Design review of a minibinder against a Mesorhizobium SH3 domain-containing protein

Target sequence: MATMSSFNSTPRLLVLATVACGLLAPAAAQERMVVRADDAKRRTCPSEQCGIVGRFFSGESVPVFERADGWSRVSLYYTAGCHDGRSSFVEVGHDECTKANGIVQGEFAEWVKSAFLAAEAGS

Starting binder, 83 residues: MRARVRRELEEIAREVPPLLRFLRRNFVPSDDPEENRRRLLKVLRRMRKEFGIEEDSPEARSYRRRKRLVEEDPEDLVEYLKR

Structure prediction before any mutation:
């Protein structure tokens, strides 16, 4: 259970960078957006062909870490739970632990269509 | 969905919100009841690993209750999670 520590929630990486950067680093805010579509799929890579690990609902607030090809990355990278070359986290579609499915060295991040996201009201 | 099941799930939502949020976000419904049972059981196993659920925690008690609901009435739980 050591891997279930707060280390995997990524505030630790931001805290480490903050210490290295001095007094002004803590002011950086994570970009957040709101999901505007029910049942928006969470995918392993920025494509309709990528495996589905779950879904979002309208009104959910999500962090945005990067954008590619009309998709937004809404998570940090984490283990895909690969066993015999297949991810235990993929619920629907392609579950191969391959670069084509966004799984590199046993890890992936979650992507959602950028069109389903809108700016948060009143930040 | 049976009134008893709805009340139990609403209580879990008030007491342990992260568990129901996890289930809703990771369960992808289908048109096949047997596939839905299989998917839900898989998500429940993932939930146990994610939250480090142990025998005497509030999360562990909620997990055991949830597992029982799946065994007795998976269609009701699926209907709740589709919301």
């Amino acid at each position: 259970m050591a891997t279930m520590s707060s280390f995997n929630s990524t505030p630790r990486l931001l805290v480490l960078a903050t210490v290295a950067c001095g007094l002004l680093a803590p002011a950086a805010a994570q970009e957040r957006m709101v999901v505007r579509a029910d049942d928006a799929k969470r995918r392993t890579c920025p494509s309709e062909q990528c495996g589905i690990v779950g879904r979002f609902f309208s009104g959910e607030s999500v962090p945005v870490f990067e954008r590619a090809d009309g998709w937004s990355r809404v998570s940090l990278y984490y283990t895909a739970g690969c066993h015999d070359g297949r991810s235990s986290f993929v619920e629907v579609g392609h579950d191969e632990c391959t670069k084509a499915n966004g799984i590199v060295q046993g890890e992936f991040a979650e992507w959602v269509k950028s069109a389903f996201l809108a700016a948060e009201a009143g930040s | 969905m049976r009134a008893r099941v709805r009340r139990e799930l609403e209580e879990i939502a008030r007491e342990v919100p992260p568990l129901l949020r996890f289930l809703r976000r990771n369960f992808v419904p289908s048109d096949d009841p047997e596939e839905n049972r299989r998917r839900l059981l898989k998500v429940l196993r993932r939930m146990r690993k994610e939250f480090g659920i142990e025998e005497d925690s509030p999360e562990a008690r909620s997990y055991r209750r949830r597992k029982r609901l799946v065994e007795e009435d998976p269609e009701d739980l699926v209907e709740y999670l589709k919301r």

The site on this Mesorhizobium protein combined strand residues, including Arg42, Gly54, Arg55 and Glu60, with loop residues such as Phe57, Ser88, Phe89 and Glu91. The starting binder met it mainly with helix 2, the following loop and helix 3. Every structure and binding outcome here came from prediction, and none from measurement. Each mutant was built on and compared with the best design so far, called the template, and all edits were in the binder.

Mutant 1. R25K with K42L came out far behind in the prediction. In helix 2, Arg25 had formed a salt bridge with target Glu60 and hydrogen-bonded to target Arg42 and Arg55. In helix 3, Lys42 had hydrogen-bonded to the target backbone at Ser88 and Val90. No reliable pose remained. Lysine keeps arginine's charge with less reach, and leucine has no side-chain donor, so either edit could have been responsible.

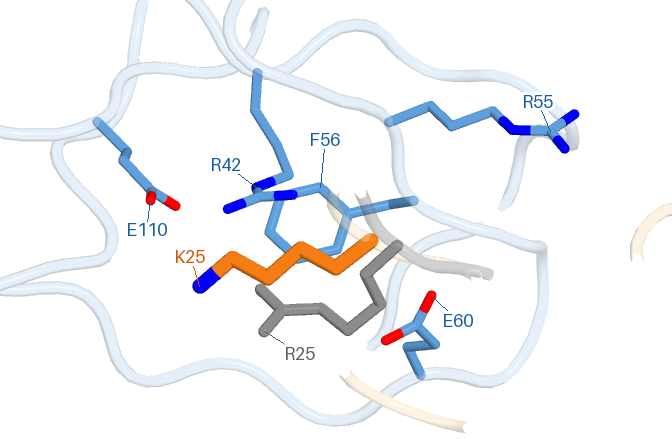
R25K laid onto the template's pose near target Arg42, Arg55 and Glu60, with the old side chain gray, the new one orange and target residues blue. Dashes in these pictures mark polar contacts in a single prediction; a bond that most other predictions lack is treated as absent in the text.

Mutant 2. With R24M and K82Y, computed binding went down sharply. Arg24 in helix 2 had rested against target Phe57, while Lys82 in helix 5 had only grazed target Arg55 and Phe57. Each edit removed a positive charge, but the mutant could not be placed with confidence and the cause stayed unclear.

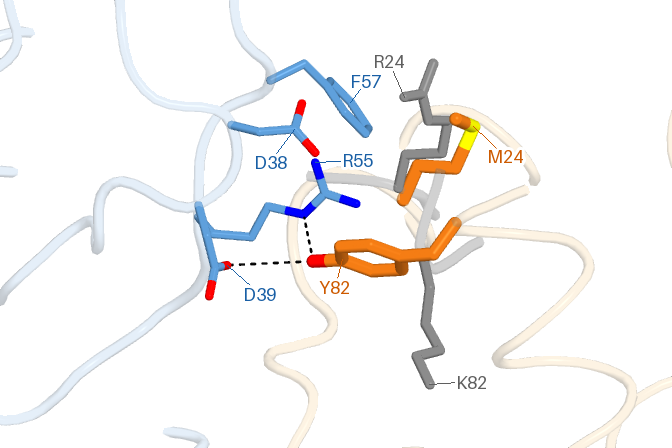
R24M and K82Y with target Asp38, Asp39, Arg55 and Phe57.

Mutant 3. R21H and R46Q together gave a large predicted loss. Arg21 in helix 2 had paired with target Glu60, and Arg46 in helix 3 had paired with target Glu91 while lying against Phe89. The mutant had no dependable pose, plausibly because shorter, largely uncharged side chains could not replace those salt bridges.

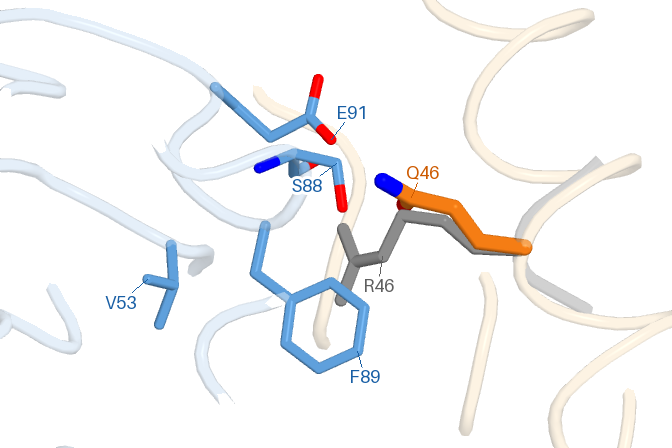
R46Q laid onto the template's pose near target Val53, Phe89 and Glu91.

Mutant 4. N26Y was predicted to be beneficial. Asn26 in helix 2 had hydrogen-bonded to target Arg42. Tyr26 instead packed against both Arg42 and Glu110 and hydrogen-bonded to Glu110, suggesting that a broad ring with a polar tip suited this charged patch. Elsewhere, binder Val28 and Arg39 came to rest on target Glu91, and Arg46 traded its Glu91 salt bridge for a hydrogen bond to target Tyr78. This mutant became the template.

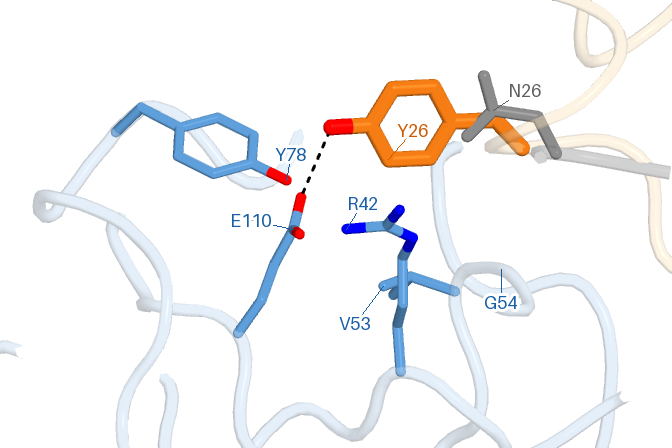
N26Y with target Arg42, Val53, Tyr78 and Glu110.

Mutant 5. F27L plus V28P was predicted to be strongly deleterious. Both positions lay in the loop after helix 2, where Phe27 had just brushed target Arg55 and Val28 had sat against target Gly54 and Glu91. No credible pose emerged. Proline restricts the backbone and may have distorted the loop, although the missing aromatic ring could also have mattered.

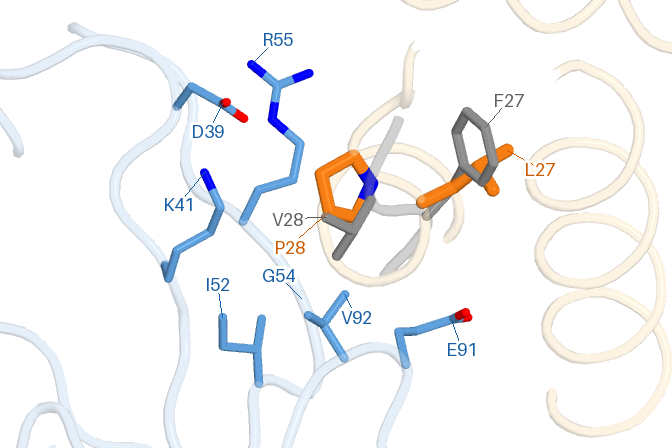
F27L and V28P laid onto the template's pose near target Gly54, Arg55 and Glu91.

Mutant 6. F27N alone sent computed binding far down and left the pose uncertain. The faint contact between Phe27 and target Arg55 did not explain so large an effect. The ring may have supported the binder's own loop in a way that a small polar side chain could not.

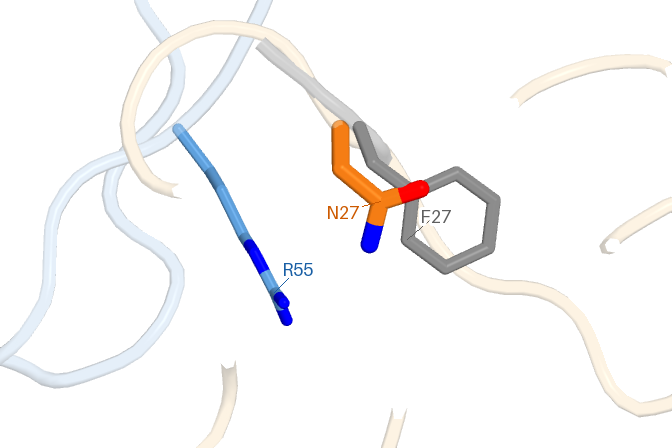
F27N beside target Arg55.

Mutant 7. Combining R24Y with R46M produced a large predicted loss. Arg24 had lain against target Phe57, and Arg46 had hydrogen-bonded to target Tyr78 and packed on Phe89. The complex was no longer modelled reliably. Methionine offers packing without arginine's hydrogen-bond donors, but its effect could not be separated from that of the tyrosine.

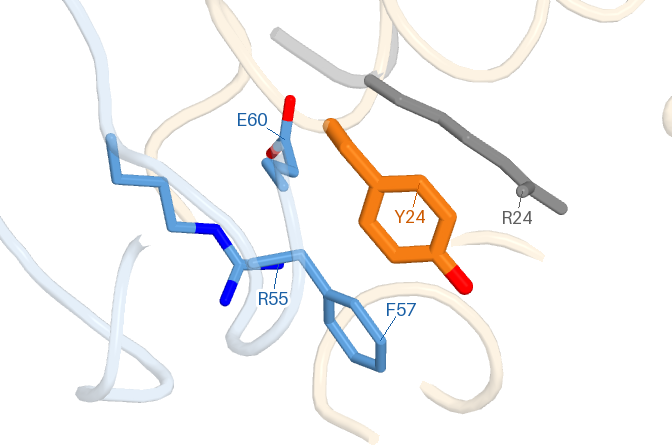
R24Y with target Arg55, Phe57 and Glu60.

Mutant 8. V28P with R39M fell far behind in the prediction. Val28 and the helix 3 residue Arg39 had both touched target Glu91, and the mutant found no convincing pose. Proline at 28 had now appeared in both this loss and that of mutant 5, which cast suspicion on it, though it was never tested alone.

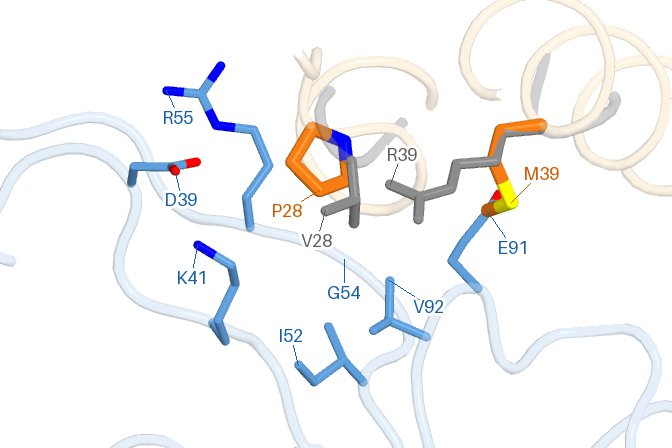
V28P and R39M laid onto the template's pose near target Gly54, Glu91 and Val92.

Mutant 9. V28L and R66L brought a predicted gain. Leu28 kept valine's contacts with target Gly54 and Glu91 and also reached Ile52 and Val92, as a longer aliphatic side chain might on a partly hydrophobic surface. Position 66 in helix 4 made no lasting target contact either way, so Leu28 was the likelier contributor. Binder Arg38 and Lys42 gained salt bridges to target Glu91, though binder Glu35 also drew near that acid and Lys42 lost its bond to Val90. Both edits entered the template.

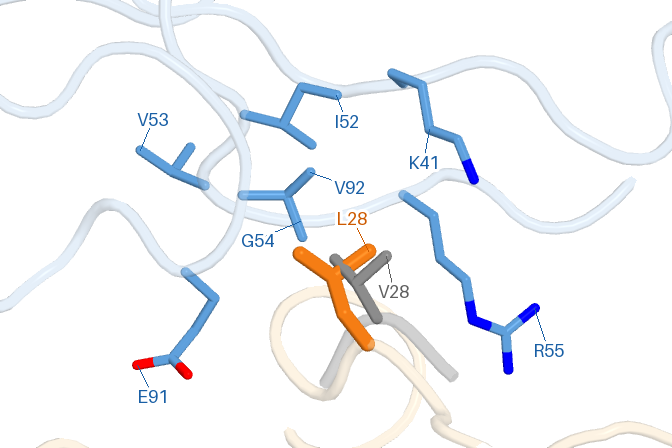
V28L with target Ile52, Gly54, Glu91 and Val92.

Mutant 10. R25L on its own was strongly deleterious in the prediction. Arg25 had packed against target Arg42 and Glu60, formed a salt bridge with Glu60 and bonded backbone to backbone with Arg55. With leucine there was no trustworthy pose. Arginine's length and charged tip apparently outweighed any repulsion from target Arg42.

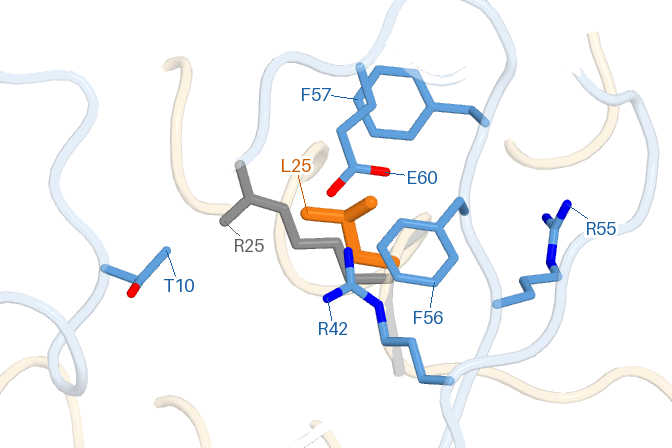
R25L laid onto the template's pose near target Arg42, Arg55 and Glu60.

Mutant 11. Computed binding went up with E35V and E50L, both in helix 3. Val35 removed a negative charge from beside target Glu91 and made no steady contact itself. Leu50 packed against target Tyr78 and Phe89, where Glu50 had made no lasting contact. Less repulsion and better cover of the aromatic rings could each have helped.
The pose shifted, with Arg46 now hydrogen-bonding to the target backbone at Val53 and Phe89, Lys42 switching from target Ser88 to Val90, and Arg38 losing its salt bridge. The template took both edits.

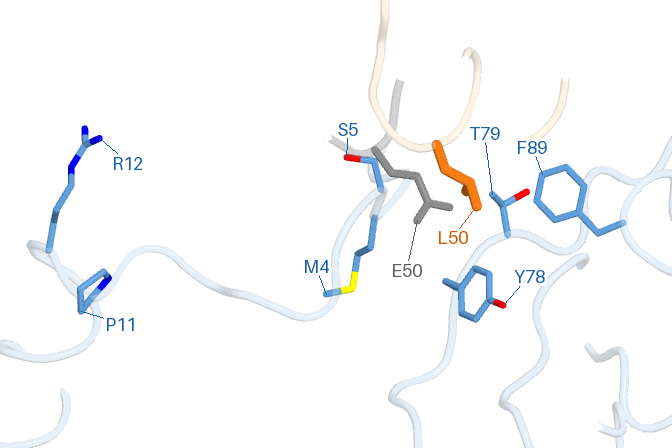
E50L with target Tyr78, Thr79 and Phe89.

Mutant 12. R25Y with P29G came out far behind in the prediction. Tyr25 kept the backbone bond to target Arg55 and packed on Arg42, Phe57 and Glu60, but could not form the Glu60 salt bridge. Gly29 gave up the loop proline's packing against Arg55. Binder Phe27 also lost a backbone bond to Arg55, and Leu50 left target Tyr78. The missing charge, a looser loop or both may have been responsible.

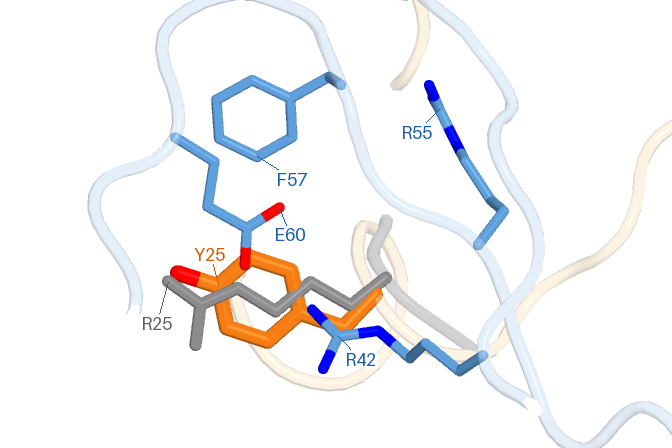
R25Y with target Arg42, Arg55, Phe57 and Glu60.

Mutant 13. K42N together with L81S came out ahead in the prediction. Lys42 had touched target Ser88, bonded to the Val90 backbone and paired with Glu91. Asn42 hydrogen-bonded to the Ser88 backbone and to Glu91, so a compact amide seemed to suit this polar loop. In helix 5, Ser81 kept leucine's backbone bond to target Arg55. As the pose shifted, Tyr26 gained a hydrogen bond to target Arg42 and Arg46 recovered its Glu91 salt bridge. Neither edit was isolated, and both joined the template.

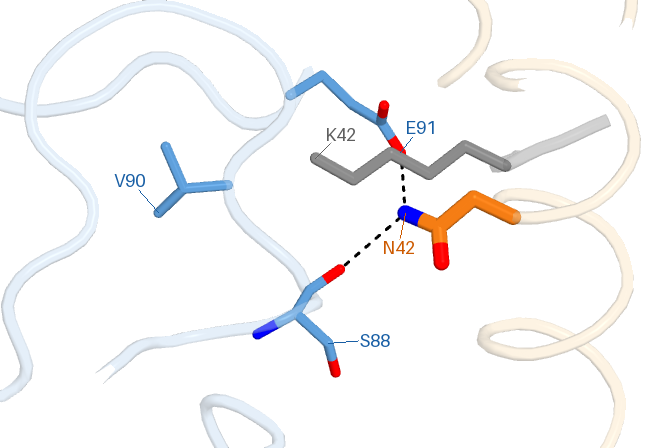
K42N with target Ser88, Val90 and Glu91.

Mutant 14. R24Q and E59L were predicted to be neutral. Gln24 retained a backbone hydrogen bond to target Arg55 but lost the packing on Phe57, and Tyr26 lost its bond to target Arg42. Position 59 in helix 4 had no steady target contact before or after. Arginine at 24 thus seemed dispensable in this setting, and the template was kept.

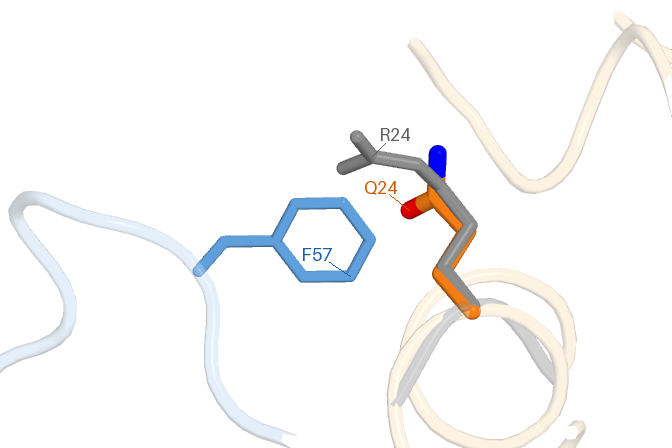
R24Q beside target Phe57.

Mutant 15. F27D with F51D caused a steep drop in computed binding. Phe27 had bonded to target Arg55 through its backbone, while Phe51 in helix 3 had no persistent target contact. The pose became unreliable. Replacing these rings with charges may have disturbed the binder's own packing, though the interface contacts could not show this.

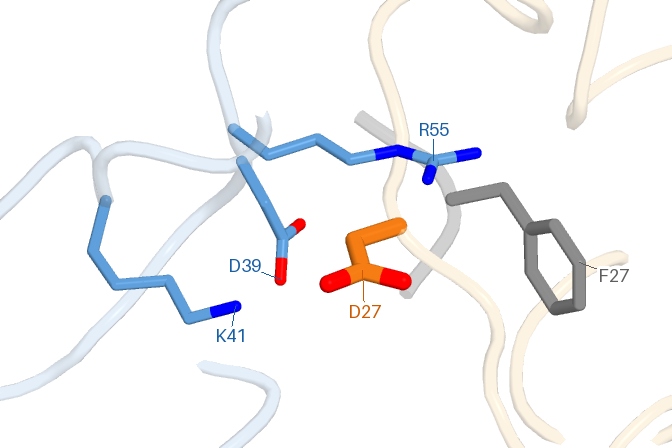
F27D laid onto the template's pose near target Asp39, Lys41 and Arg55.

Mutant 16. E15H and F22Y left computed binding essentially level. Position 15 in helix 1 made no lasting target contact with either residue. In helix 2, Tyr22 just grazed target Phe89, where Phe22 had no steady contact. Both edits appeared peripheral, and neither was carried forward.

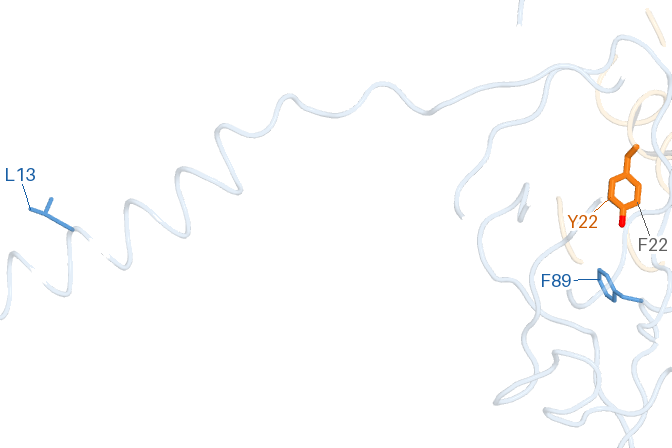
F22Y with target Leu13 and Phe89.

Mutant 17. R24N plus Y26F gave a large predicted loss. Asn24 touched target Phe57 but lost the backbone bond to Arg55. Phe26 still packed on target Arg42 and Glu110 and also met Val53, but without a hydroxyl it hydrogen-bonded to neither charged residue. Binder Asn42 lost its Ser88 bond and its packing on Glu91, and Arg25 no longer packed on Glu60. The hydroxyl probably mattered, although Asn24 may have shared the cost.

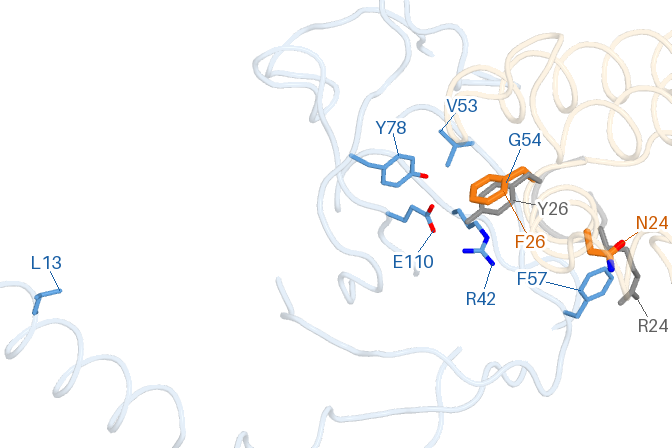
R24N and Y26F with target Arg42, Val53, Phe57 and Glu110.

Mutant 18. R46G by itself was predicted to be severely deleterious. Arg46 had bonded to the target backbone at Val53 and Phe89, packed on Phe89 and formed a salt bridge with Glu91. No well-defined pose survived. Glycine removed the side chain behind those contacts and may also have weakened helix 3.

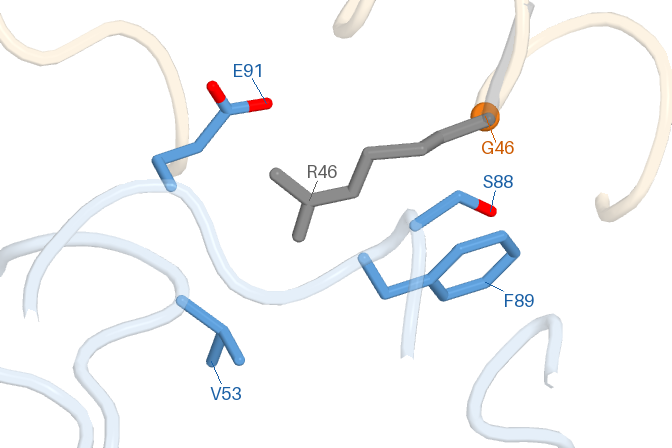
R46G laid onto the template's pose near target Val53, Phe89 and Glu91.

The best design was mutant 13, carrying N26Y, V28L, E35V, K42N, E50L, R66L and L81S. It came out far ahead of the start in the prediction, with a confidently modelled interface.

Final sequence: MRARVRRELEEIAREVPPLLRFLRRYFLPSDDPEVNRRRLLNVLRRMRKLFGIEEDSPEARSYRRLKRLVEEDPEDLVEYSKR

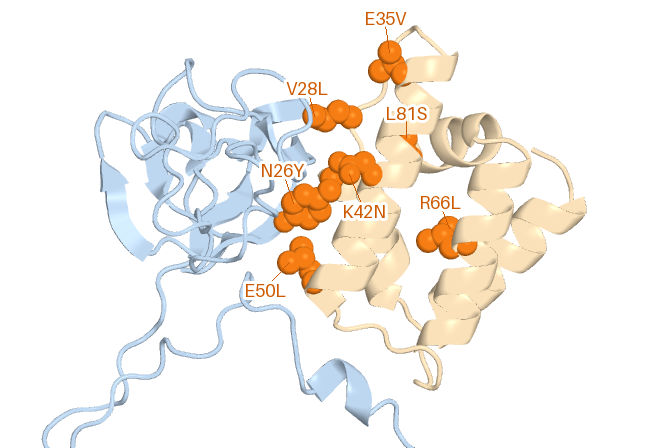
The whole final complex, with the target pale blue, the binder pale orange and side chains that differ from the start as orange spheres.

Against this target, the predictions favored arginine at binder position 25, paired with target Glu60, and at 46, reaching target Glu91 and the backbone of Val53 and Phe89. They favored tyrosine at 26, offering both a ring and a hydroxyl to target Arg42 and Glu110. Binder positions 24, 25, 27 and 81 held target Arg55 through backbone bonds, with Pro29 packed against it. Phenylalanine was preferred at 27, perhaps to support the loop.

With less certainty, because these edits came in pairs, the predictions favored leucine at 28 over target Gly54 and Val92, leucine at 50 against target Tyr78 and Phe89, and no acid at 35 near target Glu91. Asparagine at 42 suited the target's Ser88 to Glu91 loop, where binder Arg45 also hydrogen-bonded to Ser88. They disfavored every tested replacement of Arg25, Phe27 or Arg46, each of which also lost heavily when changed alone. Proline at 28 and removal of the Tyr26 hydroxyl appeared only in paired edits, but both accompanied large predicted losses and looked best avoided.